The nanobody covered a largely helical surface of a HicA family addiction module toxin, where a cluster of leucines lay beside acidic side chains, a short loop and a strand bearing an arginine.

Target sequence: MPDRFPAVTDRDVIRVLRKLGFEFYRQAKGSHEVWRRTSDGRHTIVPRHRGKIIKRRTLKSILDDIGLTVEEFRGLL

Starting nanobody sequence: QVQLVESGGALVQPGGSLRLSCAASGFSVSTYSMRWYRQAPGKEREWVATIFNNGDVTAYEDSVKGRFTISRDDARNTVYLQMNSLKPEDTAVYYCAKVDYYSGSTVYTLSWGQGTQVTVSS

Folding the sequences together gives this model.
Amino acid sequence: MPDRFPAVTDRDVIRVLRKLGFEFYRQAKGSHEVWRRTSDGRHTIVPRHRGKIIKRRTLKSILDDIGLTVEEFRGLL
Amino acid sequence: QVQLVESGGALVQPGGSLRLSCAASGFSVSTYSMRWYRQAPGKEREWVATIFNNGDVTAYEDSVKGRFTISRDDARNTVYLQMNSLKPEDTAVYYCAKVDYYSGSTVYTLSWGQGTQVTVSS
């Protein structure tokens, strides 16, 4: 399948994470935040850069961490 | 042993409705994300809908949004796909899938059912 990742910001990603039950857990190095879901203990790392589009590789890593396909992510935006 | 058995596929006219069922055994449908996929002749299997393992959060592929509803019944251990306003383009074999994760891993796999045929034709 073509790998068509949407152009989204940290706020867009966080909005989806909250829909899925993730909450801010702790600050990591630099601008990175750890977001965690208590129900299953799954977590992911979100870089916080105001106004910037999240790199596709970073978005892929976040989606893999939380078990979400690109299609599902689009459906939750 | 995980098993998924889809049922409810039928021949219907355009504009009709069907409810598909996915009876699960070997796990609880309430603790896993569950998905519907479909595969039309000559095409790749494509995602249709997900019901997530945190409450009743759902997501849909654009072409079915507003027409299809995924749901689950924990007591019957069954996932449903209510399909309304059916179109010839919805003709496909519909598959239920369980999303499998290993603890501490970013890798997941899908466990599939056998599929149920939906045909929308005059």

All structures and binding outcomes were computed, and none was tested experimentally. Numbering ran sequentially along each chain, without an antibody scheme.

Initially, binder Phe52 lay against target Leu20, Leu68, Glu72 and Leu76, while binder Arg35, Trp47 and Thr50 converged on Glu72. CDR3 reached target Arg42, Asp65 and Gly67. Each candidate derived from the best design so far, termed the parent sequence.

Predicted affinity fell sharply after the binder replacements Arg35 to Ile and Ser105 to Gly. Arg35, in CDR1, had formed a salt bridge with target Glu72, whereas Ser105, in CDR3, only grazed target Arg42. No reliable pose emerged, and the lost charge pair was the likelier cause, though it was not isolated.

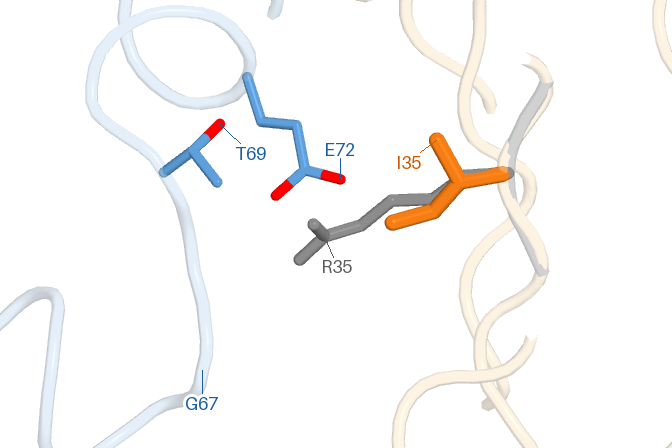
Arg35 to Ile is overlaid on the parent pose, with the old side chain gray, the new one orange, and target Gly67, Thr69 and Glu72 blue. The close-ups each come from a single predicted structure, whose polar contacts are dashed; the text follows the consensus of the predictions, so the two can differ.

For Arg35 to Thr alone, the modelled consequence was a large loss in complex formation. Short, neutral threonine could not reproduce the salt bridge to target Glu72, which probably explained why the binder could not be placed confidently.

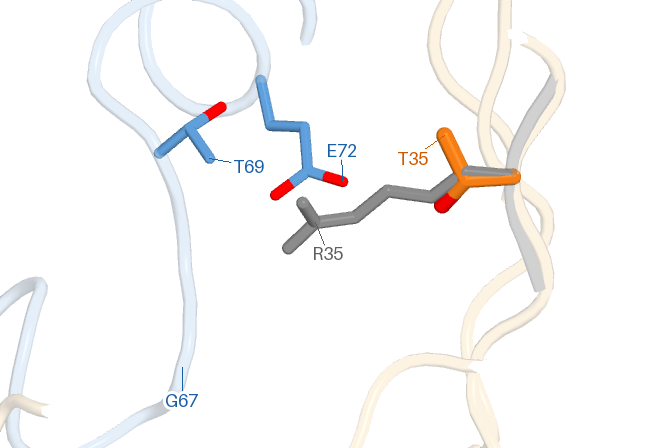
Arg35 to Thr is overlaid on the parent pose near target Gly67, Thr69 and Glu72.

The candidate combining Phe52 to Tyr with Tyr101 to Met was predicted to bind far worse than the parent sequence. Phe52, in CDR2, had occupied the target's leucine cluster, and Tyr101, in CDR3, had contacted target Arg42 and Gly67. A hydroxyl among leucines might be costly, but the pose was uncertain and the two effects were inseparable here.

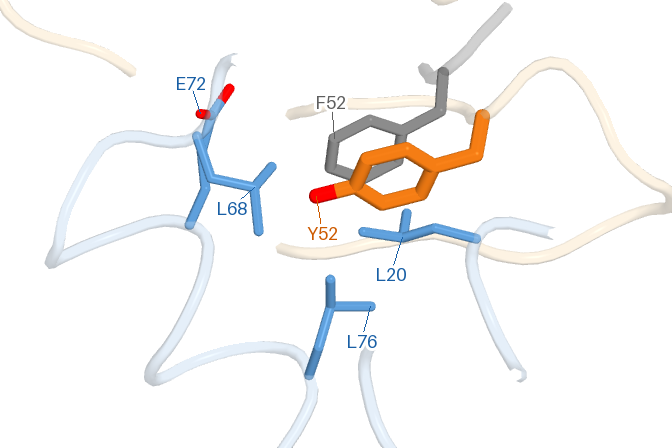
Phe52 to Tyr is shown with target Leu20, Leu68, Glu72 and Leu76.

The mutant carrying Arg35 to His and Thr50 to Asn was expected to bind much less avidly than its parent. Both original residues had engaged target Glu72, with Thr50 in CDR2 supplying a hydrogen bond. No dependable pose remained, perhaps because histidine is shorter than arginine and mostly uncharged, although either replacement could have contributed.

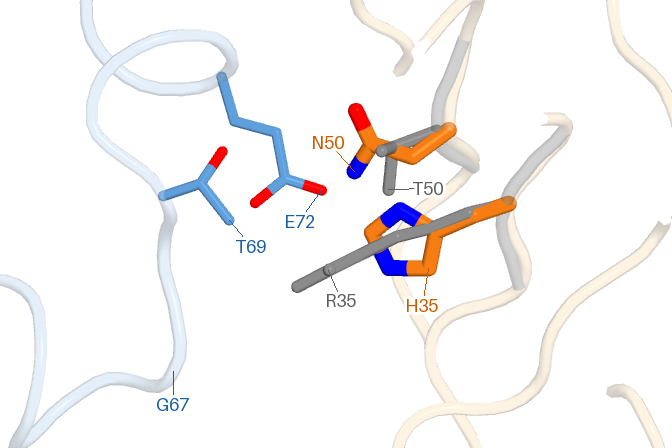
Arg35 to His and Thr50 to Asn are overlaid on the parent pose beside target Gly67, Thr69 and Glu72.

Computed affinity after Phe52 to Leu was greatly reduced. Leucine preserved hydrophobicity but gave no credible pose, suggesting that target Leu20, Leu68 and Leu76 needed the broad face of the phenyl ring.

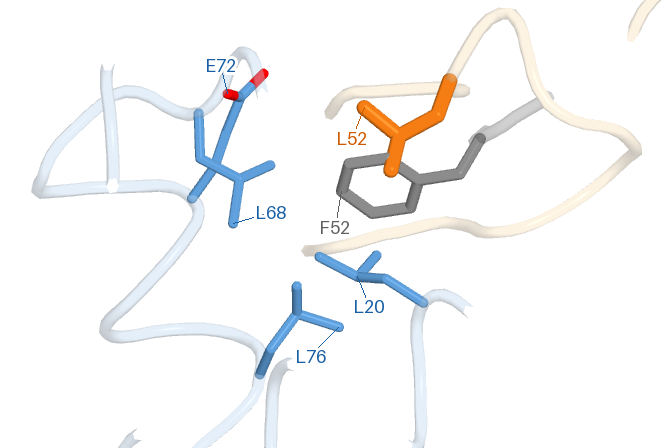
Phe52 to Leu appears among target Leu20, Leu68, Glu72 and Leu76.

Phe52 to Met with Tyr101 to Ser brought a large predicted loss in complex formation. One aromatic ring was withdrawn from the target's leucines and another from its Arg42 and Gly67. The binder found no convincing placement, plausibly through poorer packing at either site or both.

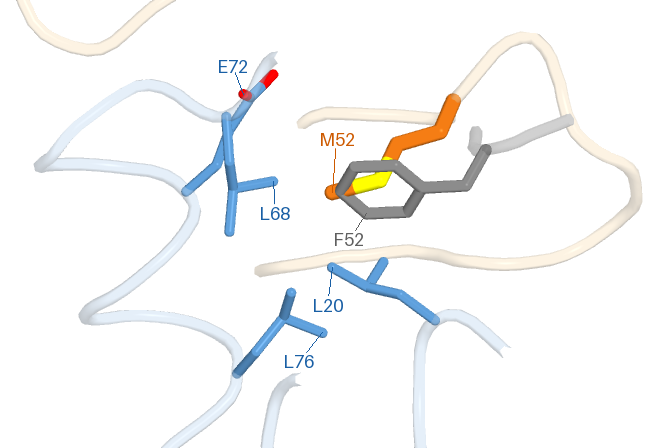
Phe52 to Met is drawn with target Leu20, Leu68, Glu72 and Leu76.

Against the parent sequence, the Tyr101 to Gly and Ser105 to Gly candidate was judged worse in modelled binding. Neither glycine held a steady contact, so the tyrosine's packing and its hydrogen bond to the target Gly67 backbone disappeared. Binder Asn54 also stopped resting on target Leu20. Added loop flexibility may have contributed.

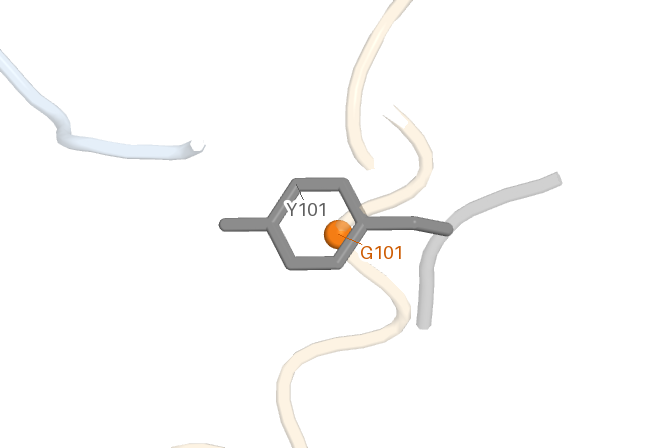
Tyr101 to Gly is shown with the parent binder superimposed on the new pose.

The Thr106 to Arg and Tyr108 to Ile mutant was expected to bind more avidly than its parent. In CDR3, Thr106 had simply rested against target Asp65. Arg106 formed a salt bridge with it, packed against target Asp64 and hydrogen-bonded to target Ser61. Ile108 settled on target Gly67, which Tyr108 had only brushed, and binder Tyr101 gained hydrogen bonds to target Arg42 and the Asp65 backbone. A long cation plausibly suited this acidic helix, but neither replacement was isolated. Both were carried forward.

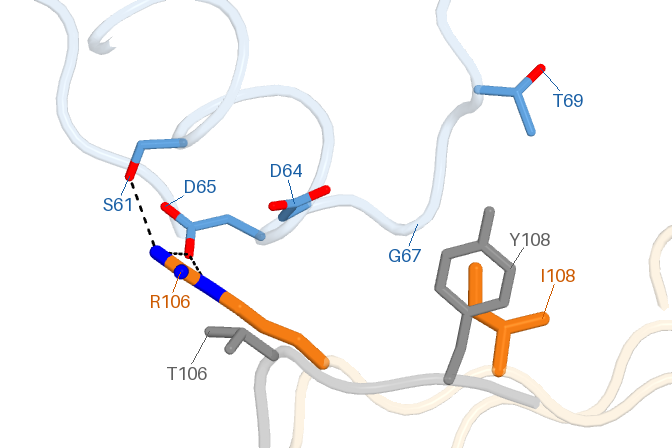
Thr106 to Arg and Tyr108 to Ile appear with target Ser61, Asp64, Asp65, Gly67 and Thr69.

Predicted affinity dropped steeply after Tyr101 to Arg and Arg106 to Thr. Neither position kept a stable contact, the pose shifted, and binder Ile108 left target Gly67. New contacts elsewhere did not compensate. Besides the lost salt bridge, repulsion between binder Arg101 and target Arg42 was a possible cause.

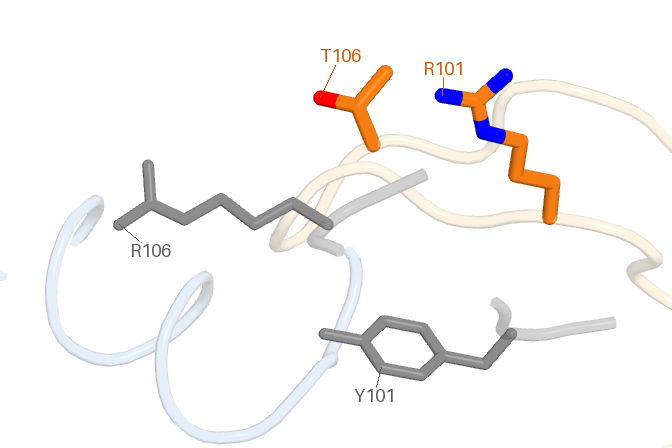
Tyr101 to Arg and Arg106 to Thr are shown with the parent binder overlaid on the new pose.

Tyr101 to Met alone produced a computed gain in complex formation. Methionine gave up the tyrosine's hydrogen bonds but retained packing against target Arg42 and Gly67 and reached Ile66, suggesting that a flexible nonpolar chain fitted better. Binder Asn54 and Lys65 gained hydrogen bonds to the backbones of target Leu20 and Gly75, respectively. This candidate became the parent sequence. It also implicated Phe52 to Tyr in the earlier paired loss, although the background differed.

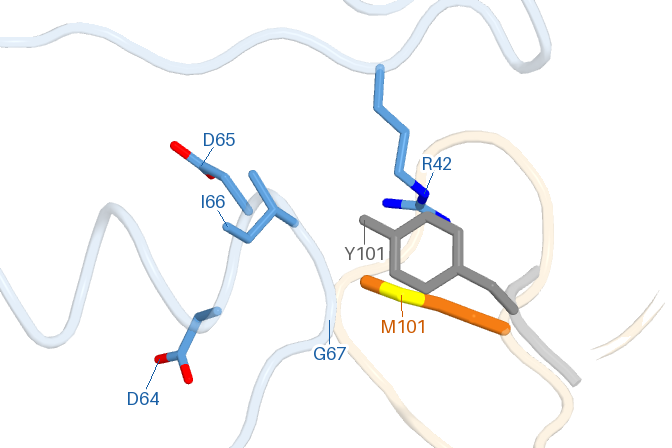
Tyr101 to Met is shown near target Arg42, Ile66 and Gly67.

The candidate with Tyr102 to Phe and Arg106 to Tyr was predicted to bind worse than this parent. CDR3 position 102 kept its backbone hydrogen bond to target Arg42. Tyr106 retained only packing on target Asp64, and binder Met101 lost target Ile66. The missing polar links to target Ser61 and Asp65 offered the likeliest explanation.

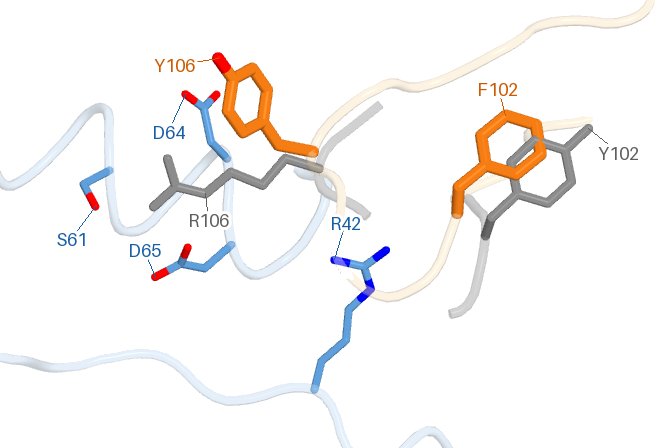
Arg106 to Tyr and Tyr102 to Phe appear with target Arg42, Ser61, Asp64 and Asp65.

The Met101 to Lys and Ser105 to Trp mutant was expected to bind far less avidly than its parent. Ser105 had bonded through its backbone to target Arg42, whereas Trp105 lay against target Phe5, Lys60, Leu63 and Val70 in a shifted pose. Lys101 made no lasting contact, binder Tyr102 lost target Arg42, and binder Arg106 lost target Ser61 and Asp64. Either the added charge or the bulk could have displaced the loop.

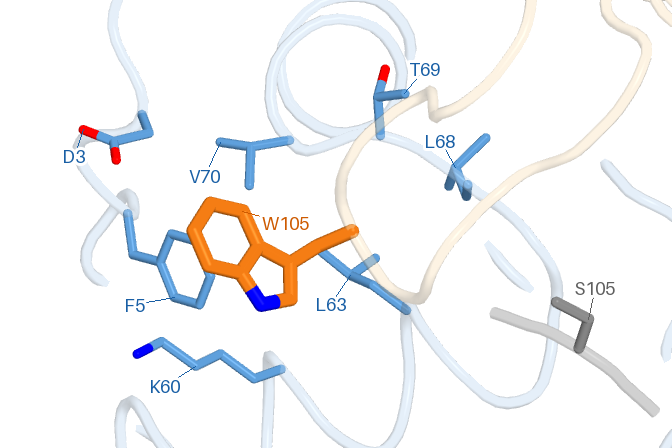
Ser105 to Trp is shown near target Phe5, Lys60, Leu63 and Val70, with the parent binder overlaid on the new pose.

Modelled affinity after Ala59 to Tyr was severely reduced. This CDR2 alanine had fitted against target Gly75 and Leu76, probably leaving no room for a ring, and no trustworthy pose was obtained.

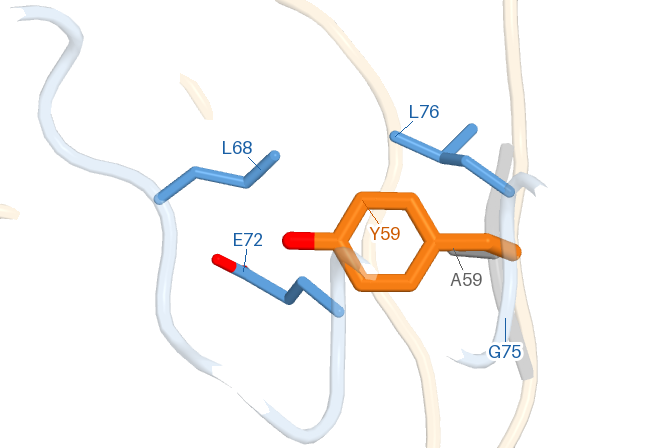
Ala59 to Tyr is overlaid on the parent pose beside target Leu68, Glu72, Gly75 and Leu76.

Arg35 to Leu with Asn54 to Asp led to a large predicted loss in complex formation. The binder adopted a different pose, with Leu35 against target Asp40 and the Glu72 salt bridge gone. Asn54, in CDR2, had hydrogen-bonded to the backbone of target Lys19 and Leu20, but Asp54 merely skimmed target Arg42. Aspartate's lack of a side-chain donor may have compounded the loss of arginine.

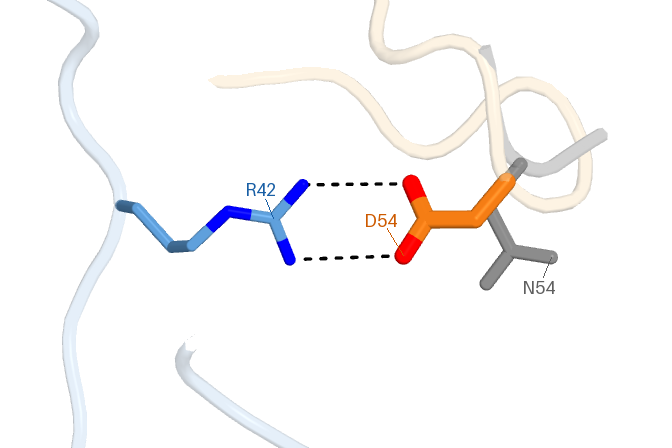
Asn54 to Asp is shown near target Arg42, with the parent binder overlaid on the new pose.

Compared with the parent sequence, the Ser105 to Ile and Arg106 to Ser candidate was judged worse in computed binding. Ile105 lacked the backbone hydrogen bond to target Arg42. Ser106 bonded to the target Asp64 backbone but no longer engaged Ser61 or Asp65, and binder Met101 lost target Ile66. Both replacements may have loosened CDR3.

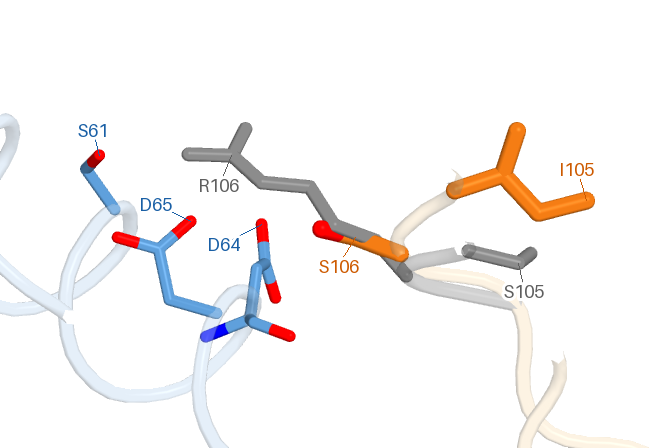
Arg106 to Ser and Ser105 to Ile are drawn with target Ser61, Asp64 and Asp65.

The Ser33 to Asn and Tyr102 to Pro mutant was expected to bind more avidly than its parent. Position 33, in CDR1, made no steady contact before or after. Pro102 preserved the backbone hydrogen bond to target Arg42, and binder Met101 gained one, while the bonds from binder Asn54 to target Leu20 and binder Lys65 to target Gly75 lapsed. Proline may have stiffened the loop favorably, but the contacts did not establish which replacement helped. Both were retained.

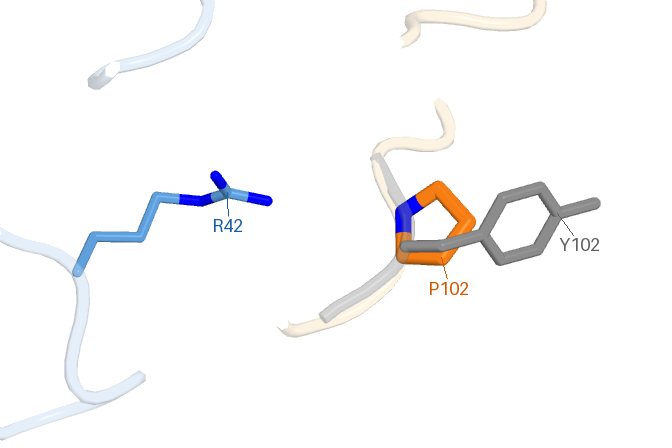
Tyr102 to Pro is shown beside target Arg42.

This candidate was the best overall, with predicted binding far better than that of the starting nanobody. It carried Ser33 to Asn, Tyr101 to Met, Tyr102 to Pro, Thr106 to Arg and Tyr108 to Ile.

Final sequence: QVQLVESGGALVQPGGSLRLSCAASGFSVSTYNMRWYRQAPGKEREWVATIFNNGDVTAYEDSVKGRFTISRDDARNTVYLQMNSLKPEDTAVYYCAKVDMPSGSRVITLSWGQGTQVTVSS

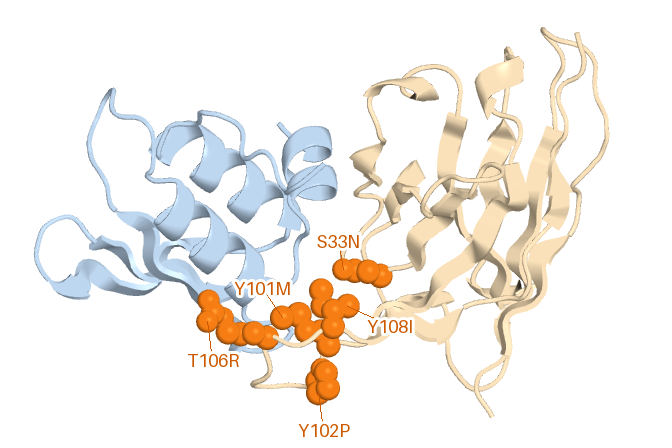
The final complex is shown with the target pale blue, the binder pale orange and side chains differing from the start as orange spheres.

The predictions favored a binder that held target Glu72 with cationic Arg35, supported by Thr50 and Trp47, and covered the leucine cluster with aromatic Phe52. Alongside these, the preferred design kept a hydrogen-bonding Asn54 and a small Ala59. In CDR3, the predictions favored nonpolar Met101 against target Ile66 and Gly67, Ile108 beside Gly67, a backbone presented to target Arg42 at binder positions 101, 102 and 105, and a long, positive Arg106 reaching target Ser61 and Asp65. They disfavored removing either binder arginine, exchanging Phe52 even for another hydrophobic residue, and adding bulk at position 59. On the weaker evidence of paired replacements, they also disfavored positive or very small residues at 101 and bulky ones at 105.